# Designing a minibinder for phosphoribosylglycinamide formyltransferase

Our target is phosphoribosylglycinamide formyltransferase from Streptococcaceae, an enzyme of purine biosynthesis. The site spans several loops and neighbouring helices, mixing charged and nonpolar side chains.

Target sequence: MKKIAVFASGNGSDFQVIAEQFPVEFVFSDHRDAYVLERSKNLGIKSYAFELKEFDDKAAYEEAIVKLLEEHKIDLVCLAGYMKIVGPTLLAAYEGRMINIHPAYLPEFPGAHGIEDAWKAGVDQSGVTIHWVDSGVDTGQVIKQVRVPRLPDDTIESFETRIHEAEYQLYPQVLESLGVGRK

Starting minibinder, 71 residues: MTLKERFNEVFDELERRYGLREAIYIAGRFIFFLAKLNASIYGSPNYQALAEFVDELHDLNHDAKKKRGVR

Predicted starting complex, target first:
Amino acid sequence: MKKIAVFASGNGSDFQVIAEQFPVEFVFSDHRDAYVLERSKNLGIKSYAFELKEFDDKAAYEEAIVKLLEEHKIDLVCLAGYMKIVGPTLLAAYEGRMINIHPAYLPEFPGAHGIEDAWKAGVDQSGVTIHWVDSGVDTGQVIKQVRVPRLPDDTIESFETRIHEAEYQLYPQVLESLGVGRK
Amino acid sequence: MTLKERFNEVFDELERRYGLREAIYIAGRFIFFLAKLNASIYGSPNYQALAEFVDELHDLNHDAKKKRGVR
Repeated sequence: MKKIAVFASGNGSDFQVIAEQFPVEFVFSDHRDAYVLERSKNLGIKSYAFELKEFDDKAAYEEAIVKLLEEHKIDLVCLAGYMKIVGPTLLAAYEGRMINIHPAYLPEFPGAHGIEDAWKAGVDQSGVTIHWVDSGVDTGQVIKQVRVPRLPDDTIESFETRIHEAEYQLYPQVLESLGVGRK
Repeated sequence: MTLKERFNEVFDELERRYGLREAIYIAGRFIFFLAKLNASIYGSPNYQALAEFVDELHDLNHDAKKKRGVR
């Protein structure tokens, strides 16, 4: 069975959903005060956090992350609201073994503001995409994606909520398809 | 002056003009577009400098959210 680690920068709601259904070796955050770390504590799951500014440069930062991943024999890195750009050190170590979830129907609305961009564009629908991570931002091969409608009575908040609900369905489906055994 | 230092100067002007939240949004859109174009057309040598600037924008946004109590 594949061993997974989840990376998150903030709330960690996707981590919560994953960890309720799949064995997660640990969660990693780039912020020591991220709420996802409270989620991991409550779930009894190991957590680690490294602040980028505490390292000499991004390469040294990612070397520490790679060492952590290798110590735990991680087969698949699952990015879920992880906001740092994956640099060449981490990518080289986990090429072909790292996935990301994006709250839009790629290639539509790439980047850190996909939900807000879709909202401002006034589209009738957006989506959620899970894809392999490569050297670009949101450019790796798509694994699976779904459409998420914008309803006539939506606010940006209710639209965002519907996108997140779709994330909670999609990520478990993809993990199962990639050979991550359910609990 | 490095590319990162030039982007920091541009960001400071955006923040002065529009405030932190809007500056983060504008800068993030710009840098993402340039990083994607650079990676696809010219290879990756400038990609890392742009990625580092994006990482700094994320840190600013994270800190702003925590000050407002956003989890």

Every structure and outcome here is computed rather than measured, so experiments might tell a different story. Each trial makes swaps in the running best, and only improvements are carried forward.

## Trial 1

How is binding affected by A to L at position 51 and R to M at position 71?

Prediction: Negatively. Binder A51 rests against target I85, while binder R71 hydrogen-bonds to target Y35 and, through its backbone, to target N11. The variant cannot be placed reliably, so crowding by leucine and loss of arginine's polar tip are only possible explanations.

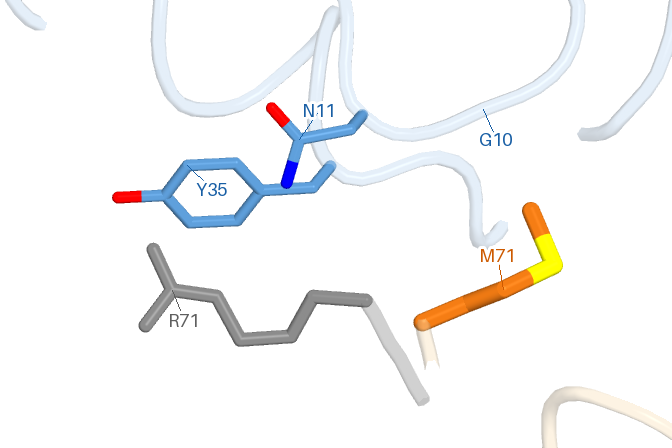
R to M at position 71, with the old side chain gray, the new one orange, and target G10, N11 and Y35 blue. These views use one predicted model apiece and draw its polar contacts as dashes; the description keeps to bonds found in a majority of the models.

## Trial 2

Can you tell me what D to R at position 55 and H to Q at position 62 do to affinity?

Prediction: They lower it sharply. Binder D55 forms a salt bridge with target K58 and hydrogen-bonds to the target's I85 backbone; binder H62 contacts target H31 and D33. Reversing a charge beside lysine probably hurts, but the new pose is uncertain and neither swap is isolated.

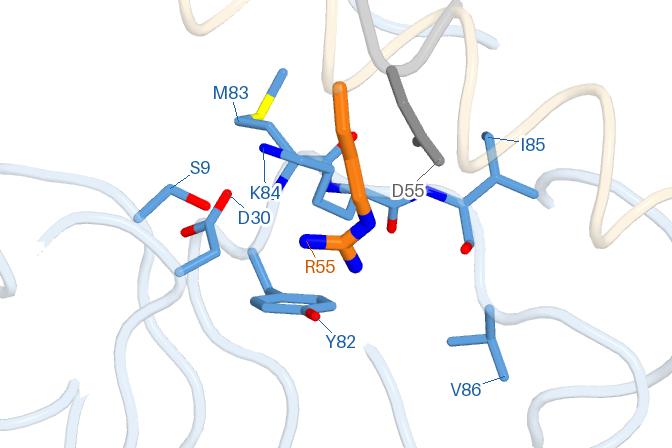
D to R at position 55, overlaid on the earlier pose, with target D30, K84 and I85.

## Trial 3

True or false: the variant with R to F at position 71 binds about as well as the running best?

Prediction: False; it binds worse. Binder R71 both lies against target Y35 and hydrogen-bonds to it. Phenylalanine's ring could pack there but has no comparable donor, which may matter, although its placement is unresolved.

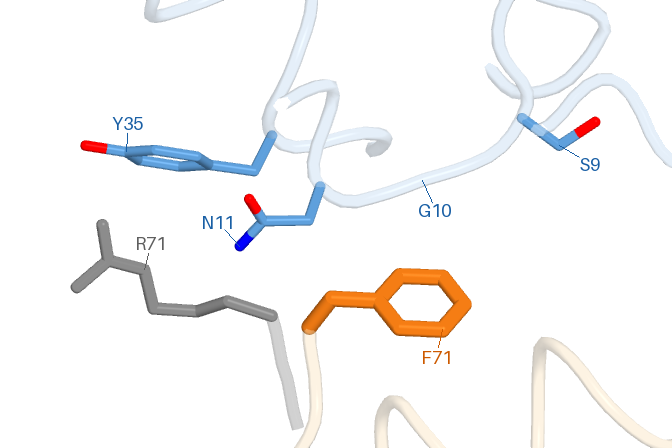
R to F at position 71, with target S9, G10, N11 and Y35.

## Trial 4

How does R to H at position 71 look for binding?

Prediction: Poor; binding deteriorates. Histidine can hydrogen-bond, so polarity alone seems insufficient. With no dependable pose, we can only infer that arginine's reach or charge suits the area around target Y35.

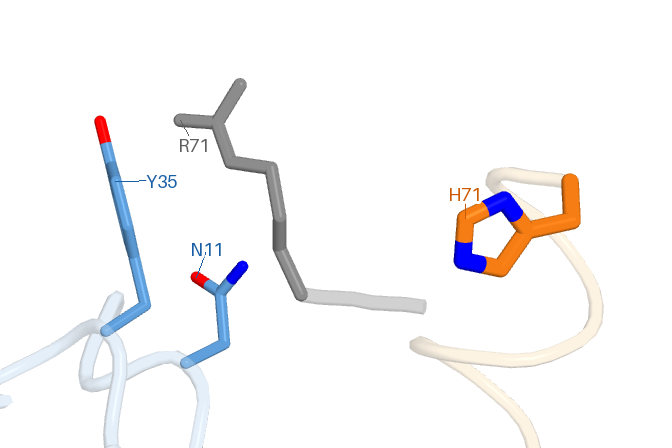
R to H at position 71, overlaid on the earlier pose, with target N11 and Y35.

## Trial 5

How is binding affected by R to V at position 29 and E to A at position 52?

Prediction: Negatively. Binder R29 forms a salt bridge with target D117, whereas binder E52 has no consistent partner. Valine cannot keep that bridge, making it the likelier culprit, though the swaps come together and the resulting geometry is unclear.

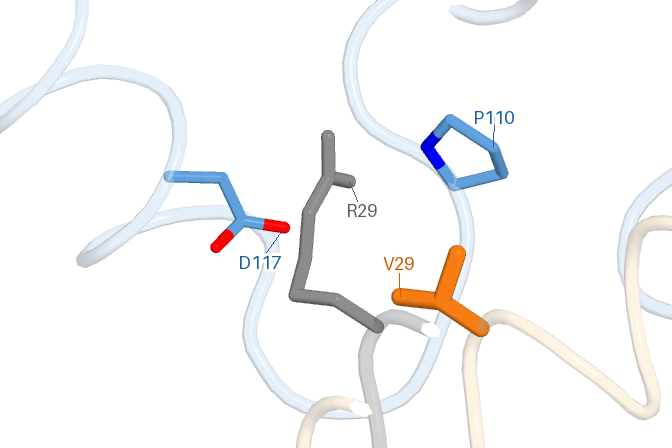
R to V at position 29, with target P110 and D117.

## Trial 6

What do D to W at position 55 and H to N at position 62 do to affinity?

Prediction: They lower it greatly. Bulky, neutral tryptophan cannot pair charges with target K58, and asparagine may miss histidine's contacts with target H31 and D33. No trustworthy pose emerges, and again we cannot separate these two positions.

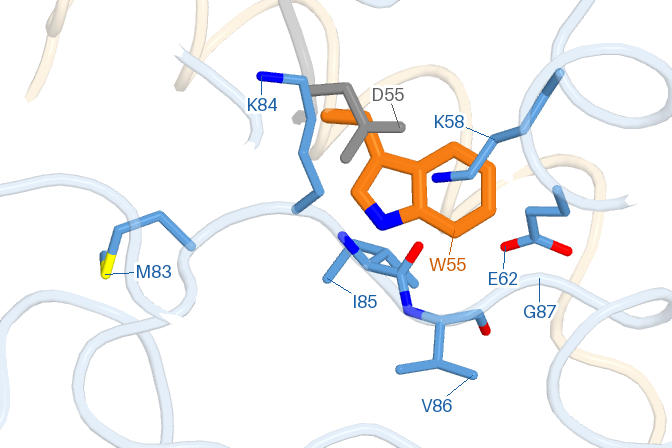
D to W at position 55, overlaid on the earlier pose, with target K58, K84 and I85.

## Trial 7

True or false: F to R at position 32, with D to E at position 59, leaves binding about equal to the running best?

Prediction: False; the variant binds worse. Binder F32 covers target P110, G111 and V137, a patch that probably disfavors a charged group. Binder D59 pairs with target K84 near target D30, so lengthening it could also matter. The new contacts are uncertain.

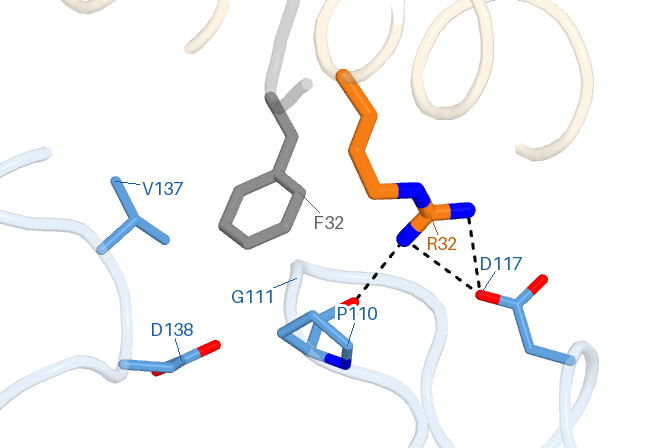
F to R at position 32, with target P110, G111 and V137.

## Trial 8

How do Y to F at position 25 and R to L at position 71 look for binding?

Prediction: Poor; binding weakens. Binder Y25 hydrogen-bonds to target D117, as binder R71 does to target Y35. Both swaps remove polar groups, and either loss could be responsible; there is no reliable pose to inspect. The starting design remains the running best.

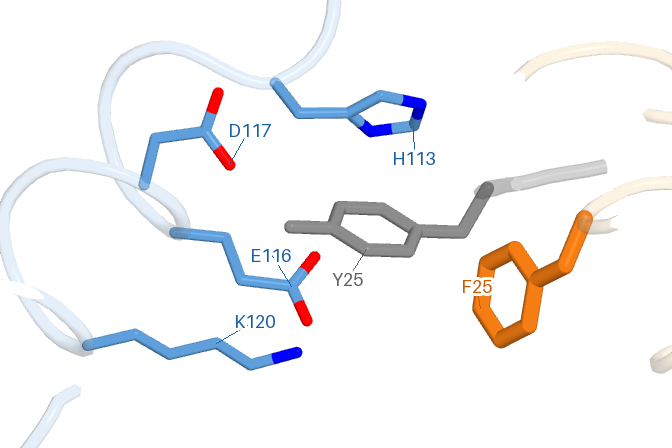
Y to F at position 25, with target H113, E116, D117 and K120.

## Trial 9

How is binding affected by Y to R at position 25 and K to M at position 66?

Prediction: Positively, and both swaps enter the running best. Binder R25 still touches target H113, but loses the hydrogen bond to target D117 and sits near the target's positive K120. Binder M66 stays against target D33 without lysine's hydrogen bond to that backbone. Elsewhere, binder Y42 gains contact with target L91. These contacts do not readily explain the improvement.

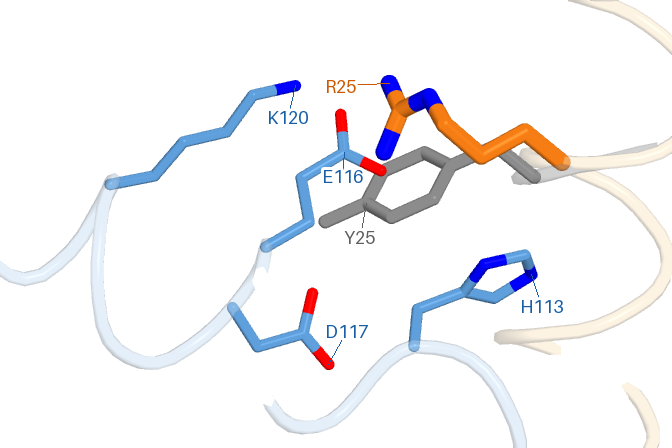
Y to R at position 25, with target H113, E116, D117 and K120.

## Trial 10

Can you tell me what R to Y at position 25 and Q to E at position 48 do to affinity?

Prediction: They raise it greatly, and we keep both. Binder Y25 recovers its hydrogen bond to target D117 and its packing against target E116 and K120. Binder Q48 had no lasting contact, but E48 hydrogen-bonds to the backbone of target K58 and A59, despite the target's negative D57 nearby. Carboxylates accept backbone NH bonds well, which may outweigh that repulsion.

Binder R21 also gains salt bridges with target E116 and E160, and binder K36 meets target V137, while binder Y42 leaves target L91. Neither swap earns sole credit.

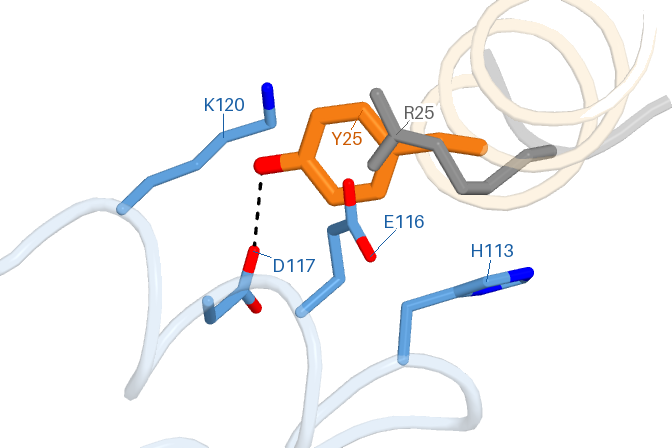
R to Y at position 25, the old binder overlaid on the new pose, with target H113, E116, D117 and K120.

## Trial 11

True or false: the variant with Y to M at position 42 and A to F at position 51 binds about as well as the running best?

Prediction: False; it binds far worse. Binder Y42 lies against target P88 and S135, whereas methionine finds no stable partner. Binder A51 touches target K58, while phenylalanine meets target I85 and V137. The binder's R21 bridges and K36 contact also disappear, suggesting that the swaps disturb the wider fit.

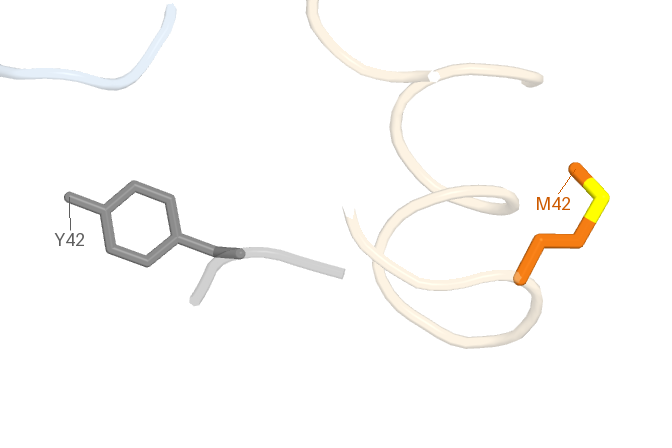
Y to M at position 42, the old binder overlaid on the new pose, with no target residue near enough to draw.

## Trial 12

How does R to A at position 29 look for binding?

Prediction: Very poor; binding deteriorates sharply. Alanine loses the salt bridge to target D117, and the binder shifts. Its R21, K36 and N38 lose contact with target E160, V137 and I85, respectively. This lone swap suggests that R29 anchors the binder's orientation.

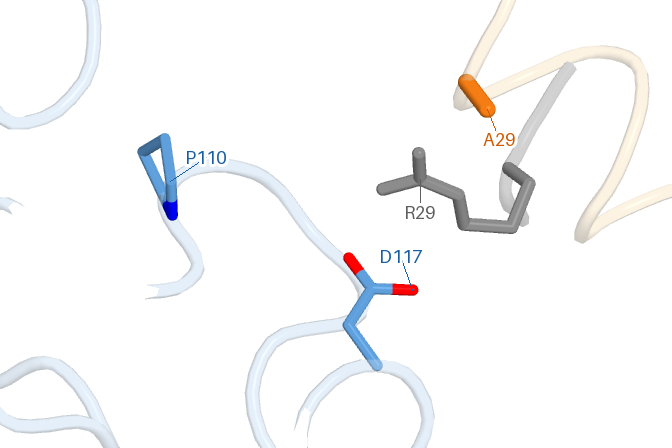
R to A at position 29, with target P110 and D117.

## Trial 13

How is binding affected by A to P at position 39 and Y to F at position 42?

Prediction: Very negatively. Proline loses alanine's contact with target G136 and, lacking a backbone NH, may distort the binder's second helix. Binder F42 keeps target S135 but trades target P88 for L91. Binder H62 gains packing against target D33, yet binder R21 and Y25 lose contacts. Either swap could contribute.

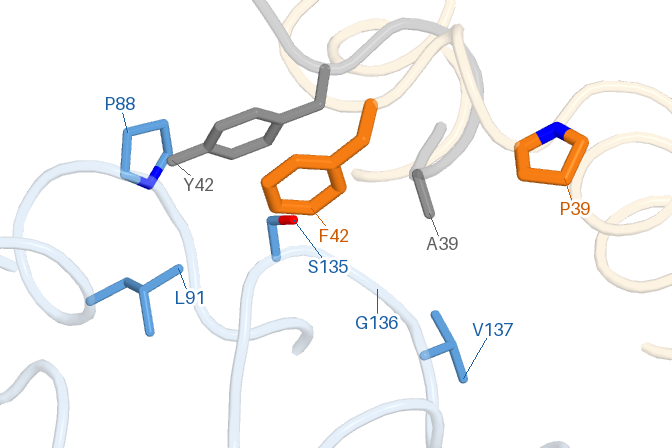
Y to F at position 42 and A to P at position 39, with target P88, L91, S135 and G136.

## Trial 14

What does V to I at position 54 do to affinity?

Prediction: It leaves it about unchanged, so valine stays. Both branched, nonpolar side chains rest against target I85. Binder E48 loses its hydrogen bond to target A59 but also escapes the like charge of target D57, changes that may offset each other.

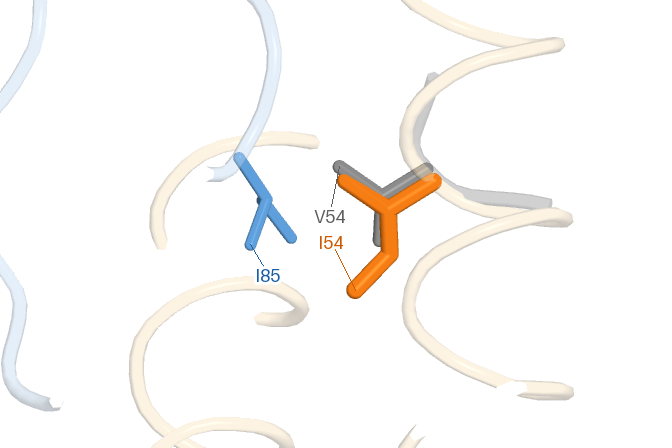
V to I at position 54, with target I85.

## Trial 15

True or false: N to L at position 61 leaves binding about equal to the running best?

Prediction: False; the variant binds better and becomes the running best. Neither residue consistently touches the target, so contacts offer no explanation. Leucine favors helices more than asparagine does and may steady the binder's third helix.

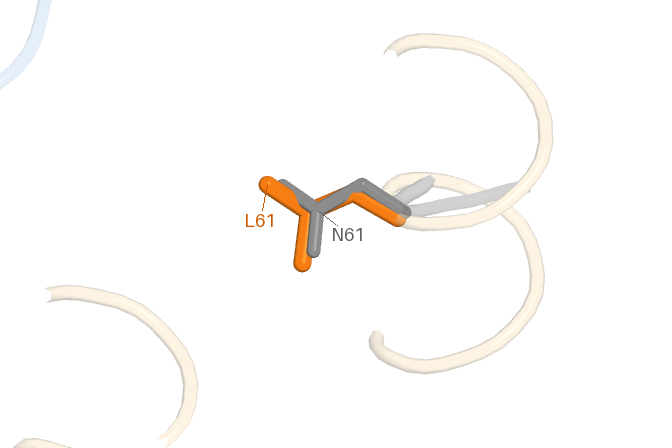
N to L at position 61, with no target residue near enough to draw.

## Trial 16

How do E to Q at position 22 and Y to H at position 47 look for binding?

Prediction: Poor; binding declines, and neither swap is kept. Binder E22's salt bridge with target K120 gives way to hydrogen bonds with target E116 and K120. Histidine loses tyrosine's packing against target P88, and binder N38 leaves target I85. Lost charge pairing and lost packing are both plausible causes.

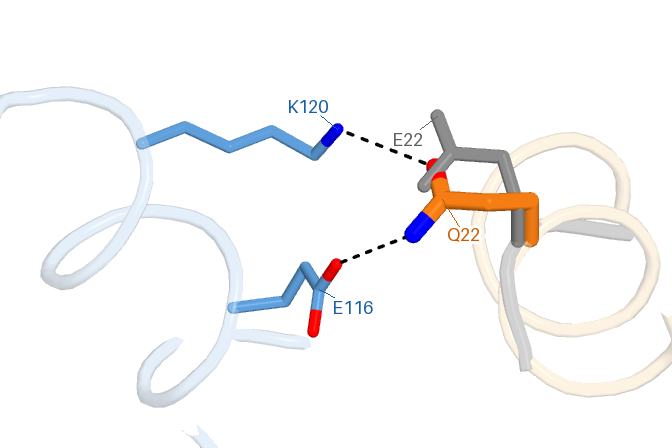
E to Q at position 22, with target E116 and K120.

## What does this target want from a binder?

The overall best comes from trial 15: MTLKERFNEVFDELERRYGLREAIYIAGRFIFFLAKLNASIYGSPNYEALAEFVDELHDLLHDAKMKRGVR

It carries Q to E at position 48, N to L at position 61 and K to M at position 66. Its interface is confidently modelled, and its predicted binding is far better than the starting design's.

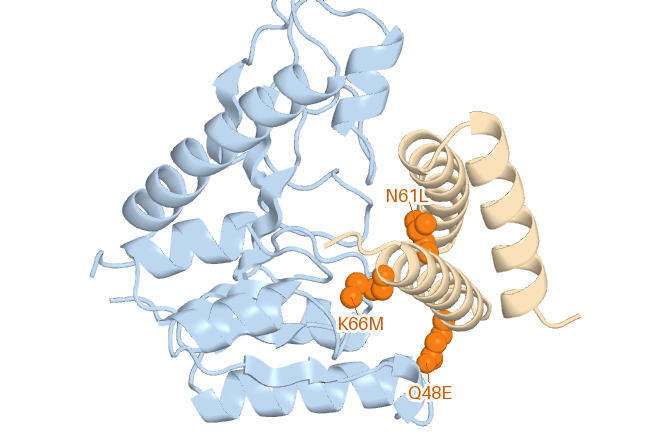
The final complex, with the target pale blue, the binder pale orange and side chains that differ from the start as orange spheres.

Along the binder's second helix, the predictions most clearly favor a positive R29 facing target D117. From paired swaps, they more tentatively favor aromatic Y25 near target H113 and D117, nonpolar F32 over target P110 and V137, and acidic E22 beside target K120.

Further along the binder, paired swaps also point to tyrosines at 42 and 47 against target P88, a small residue at 51, and acids at 48 and 55 that hydrogen-bond to the target's backbone. Single swaps support valine or isoleucine at 54, helix-friendly leucine at 61, and arginine at 71 beside target Y35.

The predictions favor avoiding swaps that remove the binder's salt bridges, add bulk at 51, put proline in the second helix, or replace D55 and H62 together.